User: What surface of putidaredoxin, the bacterial electron carrier, does this minibinder cover?

Target: MSSIQINVTDRDGVRTEGVEWKDFESLMECLTRNKFPILATCGGNASCSTCHSYLDQKTFVKTGGTNEEEEDLLEMLDDTRHDNSRLTCQVEWSEDLDGAEIEIAPEW

Starting binder: PVDMVIEIIRENNGDPEEAMKEFIEVYRREKRELRANGASEEELERLKRSFKHAHKFLIRYVKENEDGEFLLRLLQ

Here is the predicted structure of the unmutated complex.
């Protein structure tokens, strides 16, 4: 079992450093386990928008960018969507993502 | 569009995960049908805006589902 550390900025602008992200969980699951204010209702199927976040550009590129199913939801979030938006349920753990900066997006 | 979301919630027995799954599947299907019929970008944008409004309503339902009273407020 492996883990990496990431940095999370919540909707109030409060940055928490060194959040542990374990290799058995998605980014959404990591954020939920660490009590960040996202709803993880979709079970990782890209069927909800409650986990919408911004990844730093380097991390966004390393994850491969958005997938097609995720894009259908993100287009409904166009008021808050940025080029570096992802649904965190779609972001898989990778050792390469150590040190990632994650910003939880505003609610609609 | 809000009526559609209420029906989706009811058809899934109030289950927020299943309602979310059905909601996005309905959007994808309607978008596919419009494109198959030669819809303009403006028609697709109107579909998106309609579903965007309904989606905000669904998310509010999901957030408030834990207390069990959101649906009752809808009917007022």
């Amino acid at each position: 079992m492996s883990s990496i550390q990431i940095n999370v900025t919540d909707r109030d602008g409060v940055r928490t450093e060194g959040v542990e992200w374990k290799d058995f969980e998605s980014l959404m699951e990591c954020l939920t386990r660490n009590k960040f204010p996202i709803l993880a209702t979709c079970g990782g199927n890209a069927s909800c928008s409650t986990c919408h976040s911004y990844l730093d550009q380097k991390t966004f590129v390393k994850t491969g960018g958005t997938n097609e199913e995720e894009e259908d939801l993100l287009e409904m979030l166009d008021d808050t969507r940025h080029d570096n938006s992802r649904l965190t349920c779609q972001v898989e753990w990778s050792e390469d993502l150590d040190g990632a900066e994650i910003e939880i997006a505003p609610e609609w | 569009p809000v009526d559609m979301v209420i029906e989706i919630i009811r058809e899934n027995n109030g289950d927020p995960e299943e309602a979310m799954k059905e909601f996005i599947e309905v959007y994808r299907r309607e978008k596919r049908e419009l494109r198959a019929n030669g819809a303009s970008e403006e028609e697709l944008e109107r579909l998106k805006r309609s579903f965007k409004h309904a989606h905000k309503f669904l998310i509010r339902y999901v957030k408030e589902n834990e207390d069990g009273e959101f649906l009752l407020r809808l009917l007022q």

Reply: Its second and third helices cover the target's stretch from Leu39 to Ser49, an acidic region from Glu69 to Asp79 surrounding hydrophobic Leu73 and Met76, and the terminal Glu107 and Trp108. All structures and binding changes here are computed, not measured.

User: The binder's Pro16 touches target Thr41, while Tyr27 hydrogen-bonds to Glu75 and rests on Met76. Is Pro16Val/Tyr27Ala a gain or a loss?

Reply: A large predicted loss, with no reliable bound arrangement. Removing the tyrosine's ring and hydroxyl is a plausible cause, though either replacement could contribute.

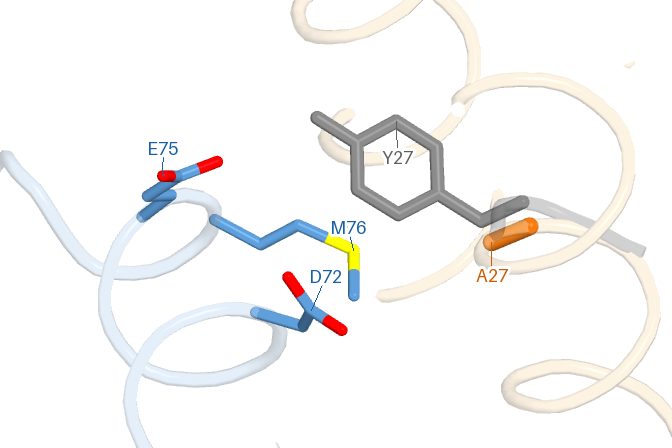
Tyr27Ala near target Asp72, Glu75 and Met76, with the old side chain gray, the new one orange and target residues blue. In every panel, a dashed line is a polar contact in that particular model; the text counts only contacts that most of the models share.

User: Binder Lys56 pairs with target Asp79 and touches Trp108. If it changed along with that same tyrosine, in Tyr27Lys/Lys56Thr, would binding suffer?

Reply: Yes, severely, according to the prediction, which again cannot place the binder confidently. Positive charge may be no substitute for the ring, even beside acids, but Thr56 clouds that reading.

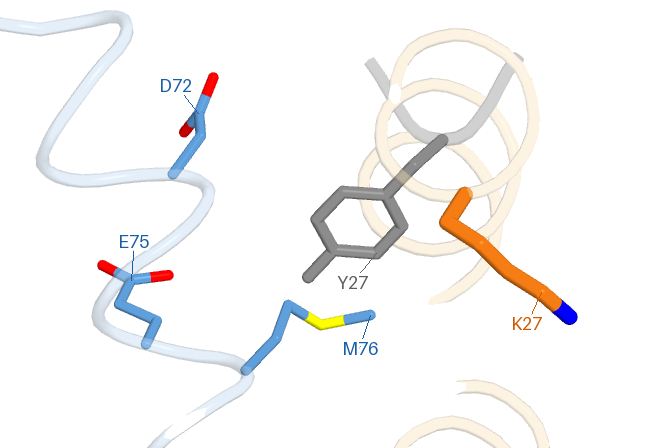
Tyr27Lys near target Asp72, Glu75 and Met76.

User: Binder Ile59 lies against target Trp108, and Lys63 pairs with Glu107. Does Ile59Met/Lys63Arg bind more poorly than the start?

Reply: No, it is predicted to bind more strongly and becomes the running best. Met59 keeps the packing and adds a backbone hydrogen bond to Trp108, while Arg63 retains the salt bridge. Together they may hold the target's tail better.

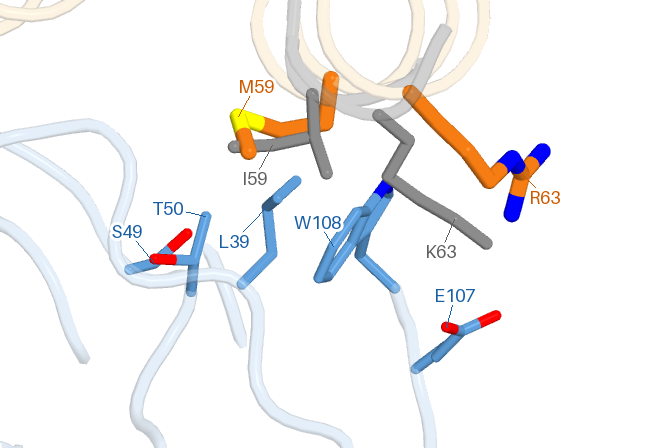
Ile59Met/Lys63Arg near target Leu39, Ser49, Thr50, Glu107 and Trp108.

User: Binder Lys21 touches target Ser47. Arg28 pairs with target Asp72 and hydrogen-bonds to the backbones of Ala46 and Glu69. Does Lys21Arg/Arg28Trp help or hurt?

Reply: It hurts predicted binding. Arg21 only grazes the target, and Trp28 meets Glu69 and hydrogen-bonds to Asp72 but cannot form a salt bridge. This acidic patch probably prefers charge to bulk.

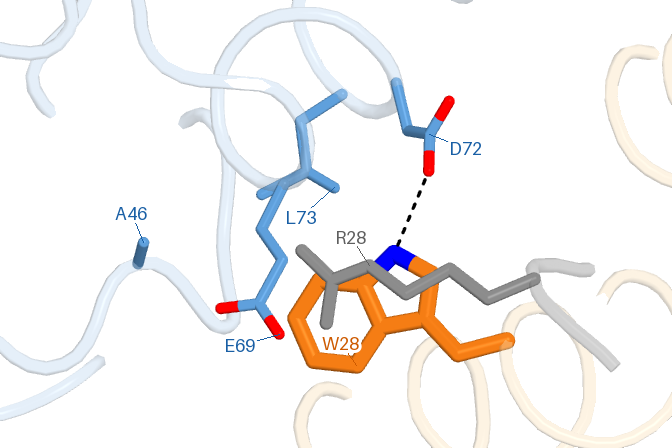
Arg28Trp near target Ala46, Glu69, Asp72 and Leu73.

User: Binder Met20 sits on target Thr41 and Cys48. Would binding suffer if it changed with those same residues, in Met20Trp/Lys21Asn/Arg28Ser?

Reply: Yes, it is expected to. Trp20 lies against target Ser47 and Cys48, Asn21 hydrogen-bonds to Ser47, and Ser28 to Asp72. These may not repay the loss of Arg28's salt bridge and Met59's backbone bond.

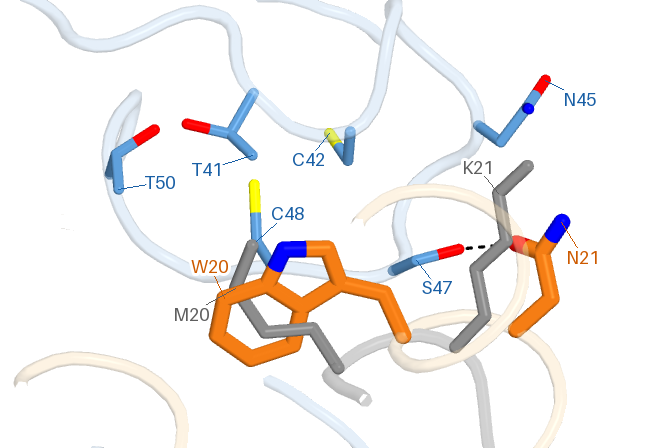
Met20Trp/Lys21Asn near target Thr41, Asn45, Ser47 and Cys48.

User: Binder Lys56 and Arg63 pair with target Asp79 and Glu107, respectively. Is Lys56His/Arg63Lys weaker than the running best?

Reply: No, modelled binding is comparable, so the running best stays. His56 merely brushes target Trp108, while Lys63 touches it and still pairs with Glu107. The salt bridge from position 56 seems dispensable here.

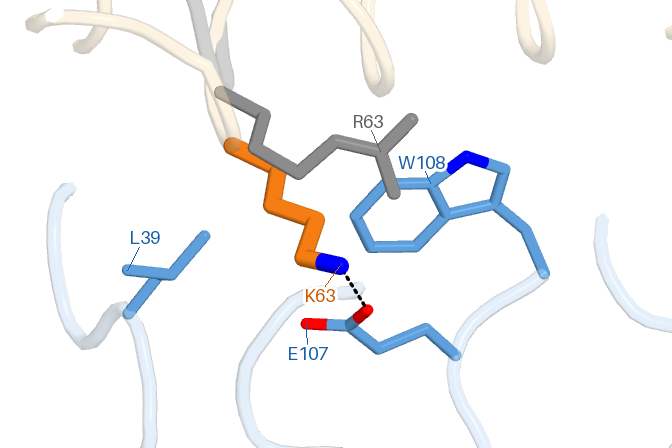
Arg63Lys near target Leu39, Glu107 and Trp108.

User: Binder Met20 touches target Thr41 and Cys48, Tyr27 meets Asp72, Glu75 and Met76, and Phe51 also meets Met76. Is Met20Leu/Tyr27Met/Phe51Trp a gain or a loss?

Reply: A large computed loss. Leu20 and Trp51 scarcely reach the target, and Met27 keeps Met76 but lacks the hydrogen bond to Glu75. Binder Phe23 also leaves Met76, suggesting that the aromatic cluster around it is disrupted.

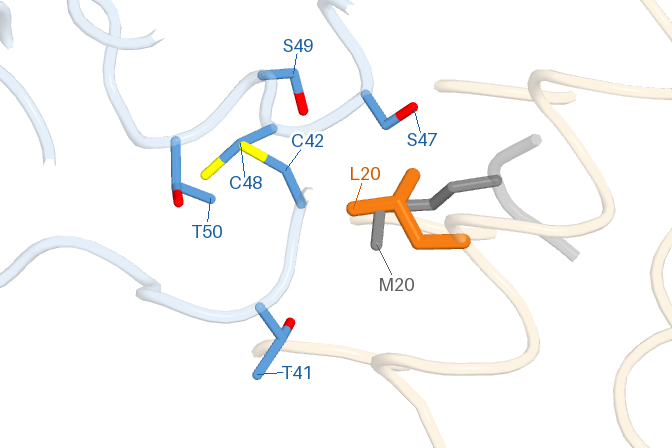
Met20Leu near target Thr41, Cys42, Ser47 and Cys48.

User: Binder Ile24 contacts target Ser47, Asp72 and Leu73, while Lys48 touches Glu75 and pairs with Asp78. Would Ile24Met/Lys48Arg harm binding?

Reply: No, predicted binding improves, and this becomes the running best. The old contacts at both positions remain, while Met24 also reaches target Met76 and Arg48 hydrogen-bonds to Glu75's backbone. Longer side chains of similar chemistry may fit better, though neither is tested alone.

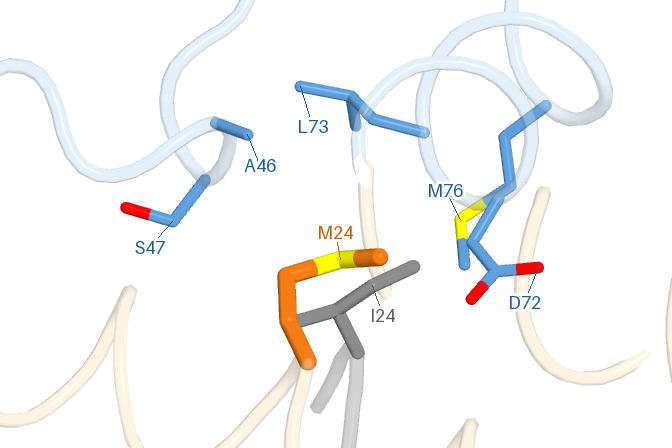
Ile24Met near target Ala46, Ser47, Asp72, Leu73 and Met76.

User: Binder Pro16 touches target Thr41, and Arg28 holds Asp72 and the Glu69 backbone. Does Pro16Ile/Arg28Leu bind more poorly than the running best?

Reply: Yes, far more poorly in the prediction. Ile16 hardly meets Thr41, and Leu28 only rests against Asp72. Covering a carboxylate with hydrocarbon while removing its charged partner is probably costly.

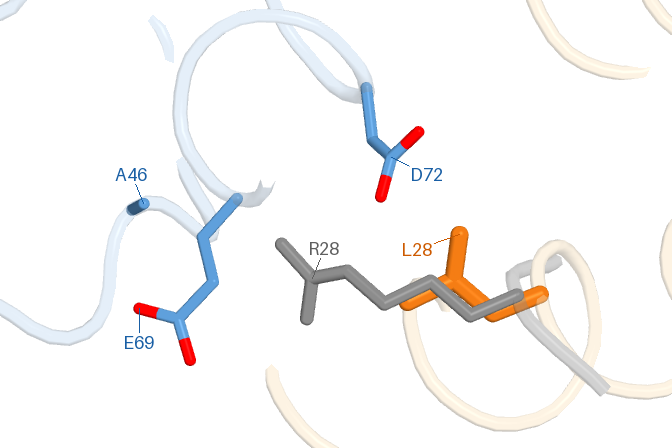
Arg28Leu near target Ala46, Glu69 and Asp72.

User: Binder Arg48 holds target Glu75 and Asp78, His55 lies on Leu73 and Met76, and Val62 skims Leu39 and Thr41. Is Arg48Ile/His55Ala/Val62Phe a gain or a loss?

Reply: A predicted loss. Ile48 gives up the polar links, Ala55 keeps only Met76, and Phe62 meets target Trp108 as the binder shifts. Lost anchors and added bulk could both explain the movement.

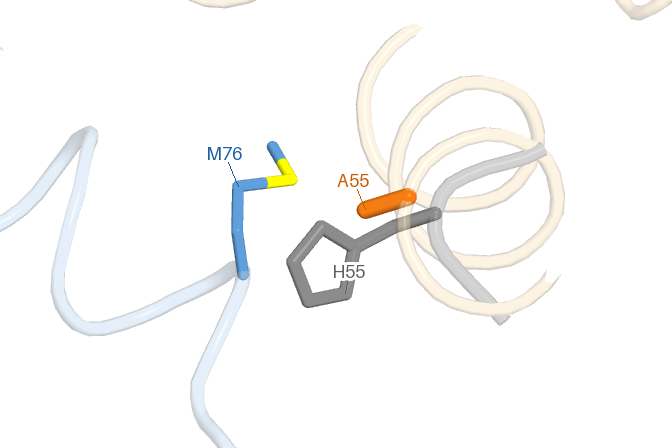
His55Ala near target Met76, with the old binder overlaid on the new pose.

User: Binder Lys21 now touches target Asn45, and Lys56 pairs with Asp79. With Lys21Glu/Lys56Arg, would binding suffer?

Reply: No, it is expected to hold steady, and neither replacement is kept. Glu21 hydrogen-bonds to Asn45, while Arg56 keeps Asp79 and touches target Trp108. Position 21 may tolerate charge reversal because its partner is neutral.

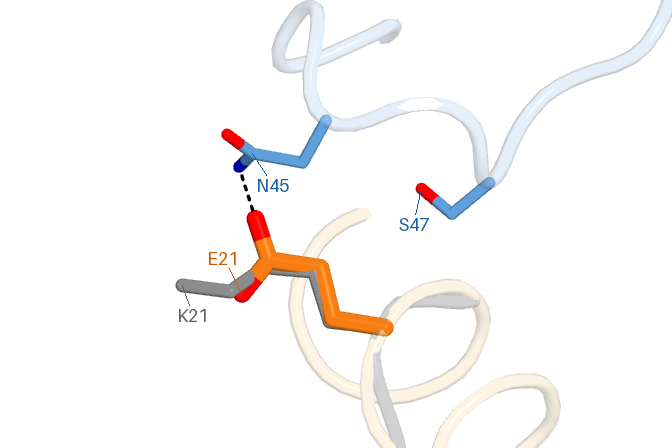
Lys21Glu near target Asn45 and Ser47.

User: Binder Met20 rests on target Ser47 and Cys48, while Lys52 touches Met76 and pairs with Asp78 and Asp79. Is Met20Leu/Lys52Ala weaker than the running best?

Reply: Yes, as modelled. Leu20 keeps those contacts and adds target Thr41, whereas Ala52 retains only Met76. The missing salt bridges are the likelier cause.

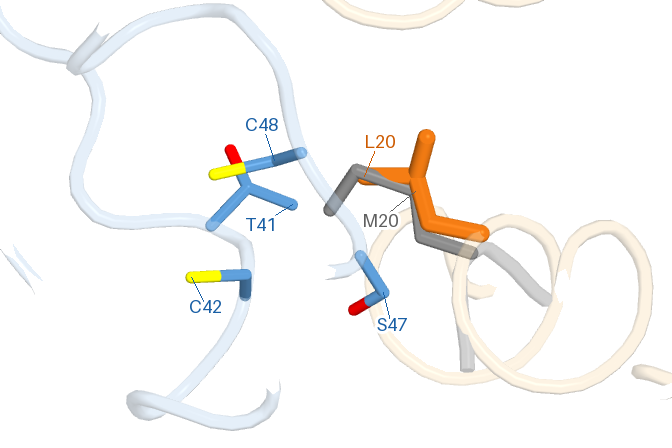
Met20Leu near target Thr41, Cys42, Ser47 and Cys48.

User: Binder Glu17 touches target Gly43, and Phe23 touches Met76. Does Glu17Arg/Phe23Tyr help or hurt?

Reply: It hurts computed binding. Both contacts survive, and Arg17 adds a hydrogen bond to the backbone of target Thr41, so the contacts do not explain the decline.

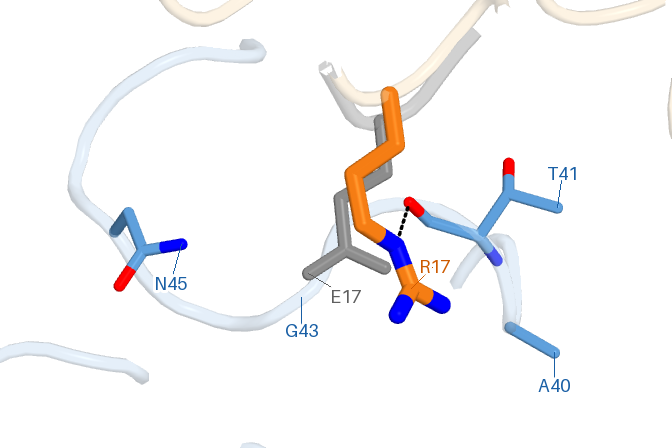
Glu17Arg near target Ala40, Thr41, Gly43 and Asn45.

User: Binder Lys21 touches target Asn45, Met24 sits among Ser47, Asp72, Leu73 and Met76, and Lys31 pairs with Asp72 and Glu75. Would Lys21Leu/Met24Arg/Lys31Tyr harm binding?

Reply: Yes, the predicted loss is large, and no dependable complex emerges. Burying a charge at position 24 and removing one at 31 could both be responsible.

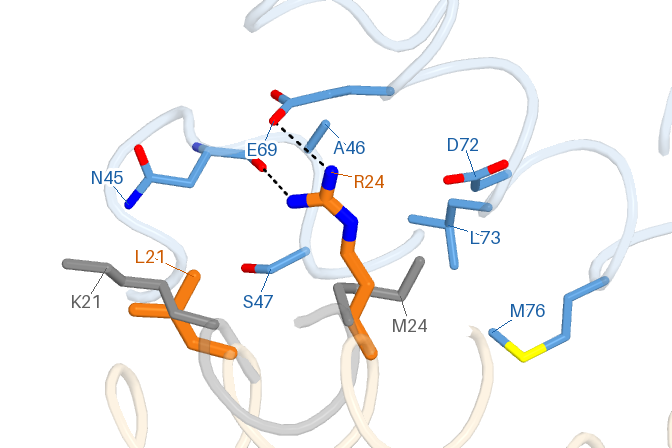
Lys21Leu/Met24Arg near target Asn45, Ser47, Asp72, Leu73 and Met76.

User: Binder Met20 still touches target Ser47 and Cys48, while Ala54 and Arg60 make no lasting target contact. Does Met20Leu/Ala54Met/Arg60Leu bind more poorly than the running best?

Reply: No, it is predicted to bind more strongly and is carried forward. Leu20 keeps the same partners, Met54 stays off the target, and Leu60 settles against target Trp108. Binder His55 gains a hydrogen bond to Ser47's backbone. Hydrophobic contact with the tryptophan is a plausible benefit, but no variant isolates it.

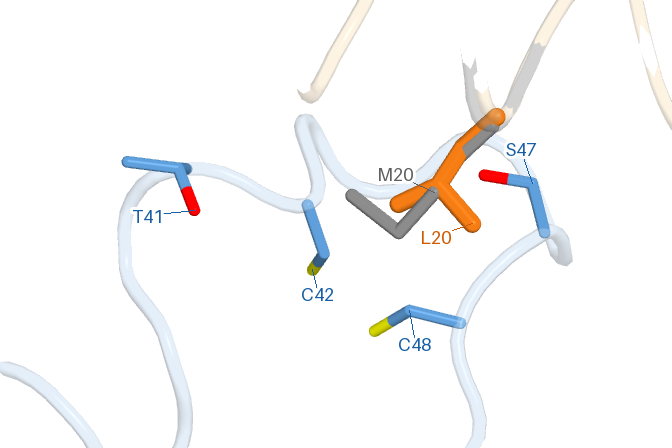
Met20Leu near target Thr41, Cys42, Ser47 and Cys48.

User: Binder Arg10 and Phe70, in the first and fourth helices, have no consistent target partners. Is Arg10Tyr/Phe70Met a gain or a loss?

Reply: Neither; the prediction is a wash, and the running best stays. The new residues also fail to engage the target, which probably explains it.

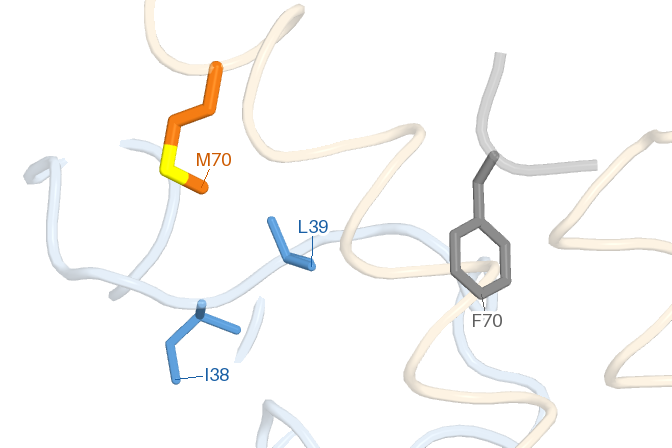
Phe70Met with target Ile38 and Leu39, and the old binder overlaid on the new pose.

User: Binder His55 bonds to target Ser47's backbone and touches Cys48, Leu73 and Met76, while Lys56 pairs with Asp79. With His55Arg/Lys56Arg, would binding suffer?

Reply: Yes, in the model. Arg55 keeps Leu73 and Met76 but trades Ser47 and Cys48 for a hydrogen bond to target Ser49, and Arg56 disengages. Since Arg56 is tolerated in an earlier variant, a poorer fit at 55 seems likelier.

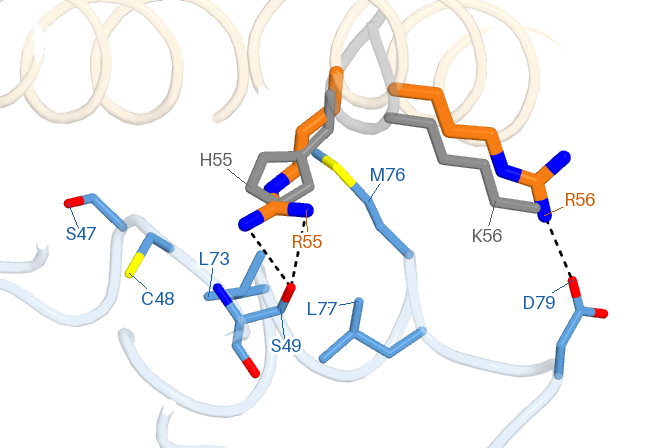
His55Arg/Lys56Arg near target Ser47, Cys48, Ser49, Leu73, Met76 and Asp79.

User: Binder Lys21 now just grazes target Asn45 and Ser47, and the binder's Glu41 and Phe70 lack stable target contacts. Is Lys21Glu/Glu41Pro/Phe70Met weaker than the running best?

Reply: No, predicted binding is comparable, and the variant is not kept. Glu21 again hydrogen-bonds to Asn45, while Pro41 and Met70 remain unengaged. That bond may do little more than replace one to water.

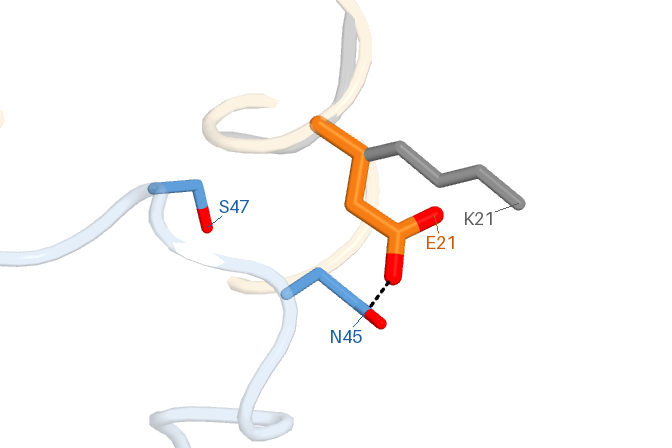
Lys21Glu near target Asn45 and Ser47.

User: Which design is best overall?

Reply: The one carrying Met20Leu/Ile24Met/Lys48Arg/Ala54Met/Ile59Met/Arg60Leu/Lys63Arg. It is predicted to bind far better than the start, with a confidently modelled interface.

Final binder: PVDMVIEIIRENNGDPEEALKEFMEVYRREKRELRANGASEEELERLRRSFKHMHKFLMLYVRENEDGEFLLRLLQ

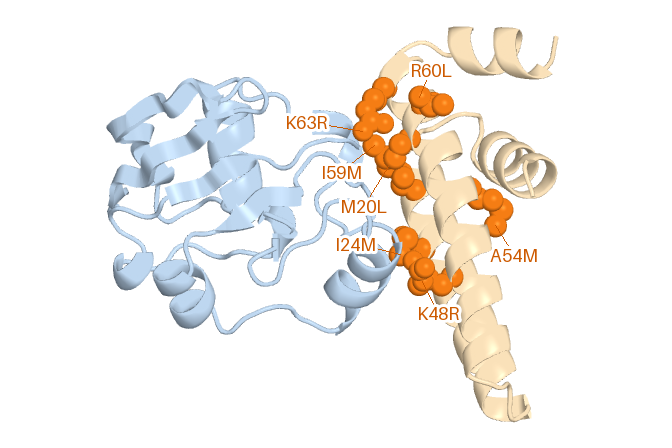
The final complex, with the target pale blue, the binder pale orange and side chains that differ from the start as orange spheres.

User: What does this target want from a binder?

Reply: The predictions favor a hydrophobic center bordered by positive charge, though each position's role is inferred from grouped replacements. The binder's Phe23, Tyr27, Phe51 and flexible Met24 surround target Met76, with the tyrosine also hydrogen-bonding to Glu75. Compact His55 links that patch to target Ser47 and Cys48. Nonpolar Leu20 and Met59 cover target Cys48 in the final design, and Leu60 covers Trp108.

Along the border, the binder's Arg28, Lys31, Arg48 and Lys52 complement the target's Asp72, Glu75, Asp78 and Asp79, and either arginine or lysine at 63 pairs with Glu107. Binder positions 10, 21, 41, 56 and 70 appear more forgiving.

The predictions argue against removing the ring at 27, the charges at 28, 48 and 52, or the histidine at 55, and against burying a charge at 24. They favor keeping those salt bridges while extending nonpolar contact with the target's Met76 and Trp108.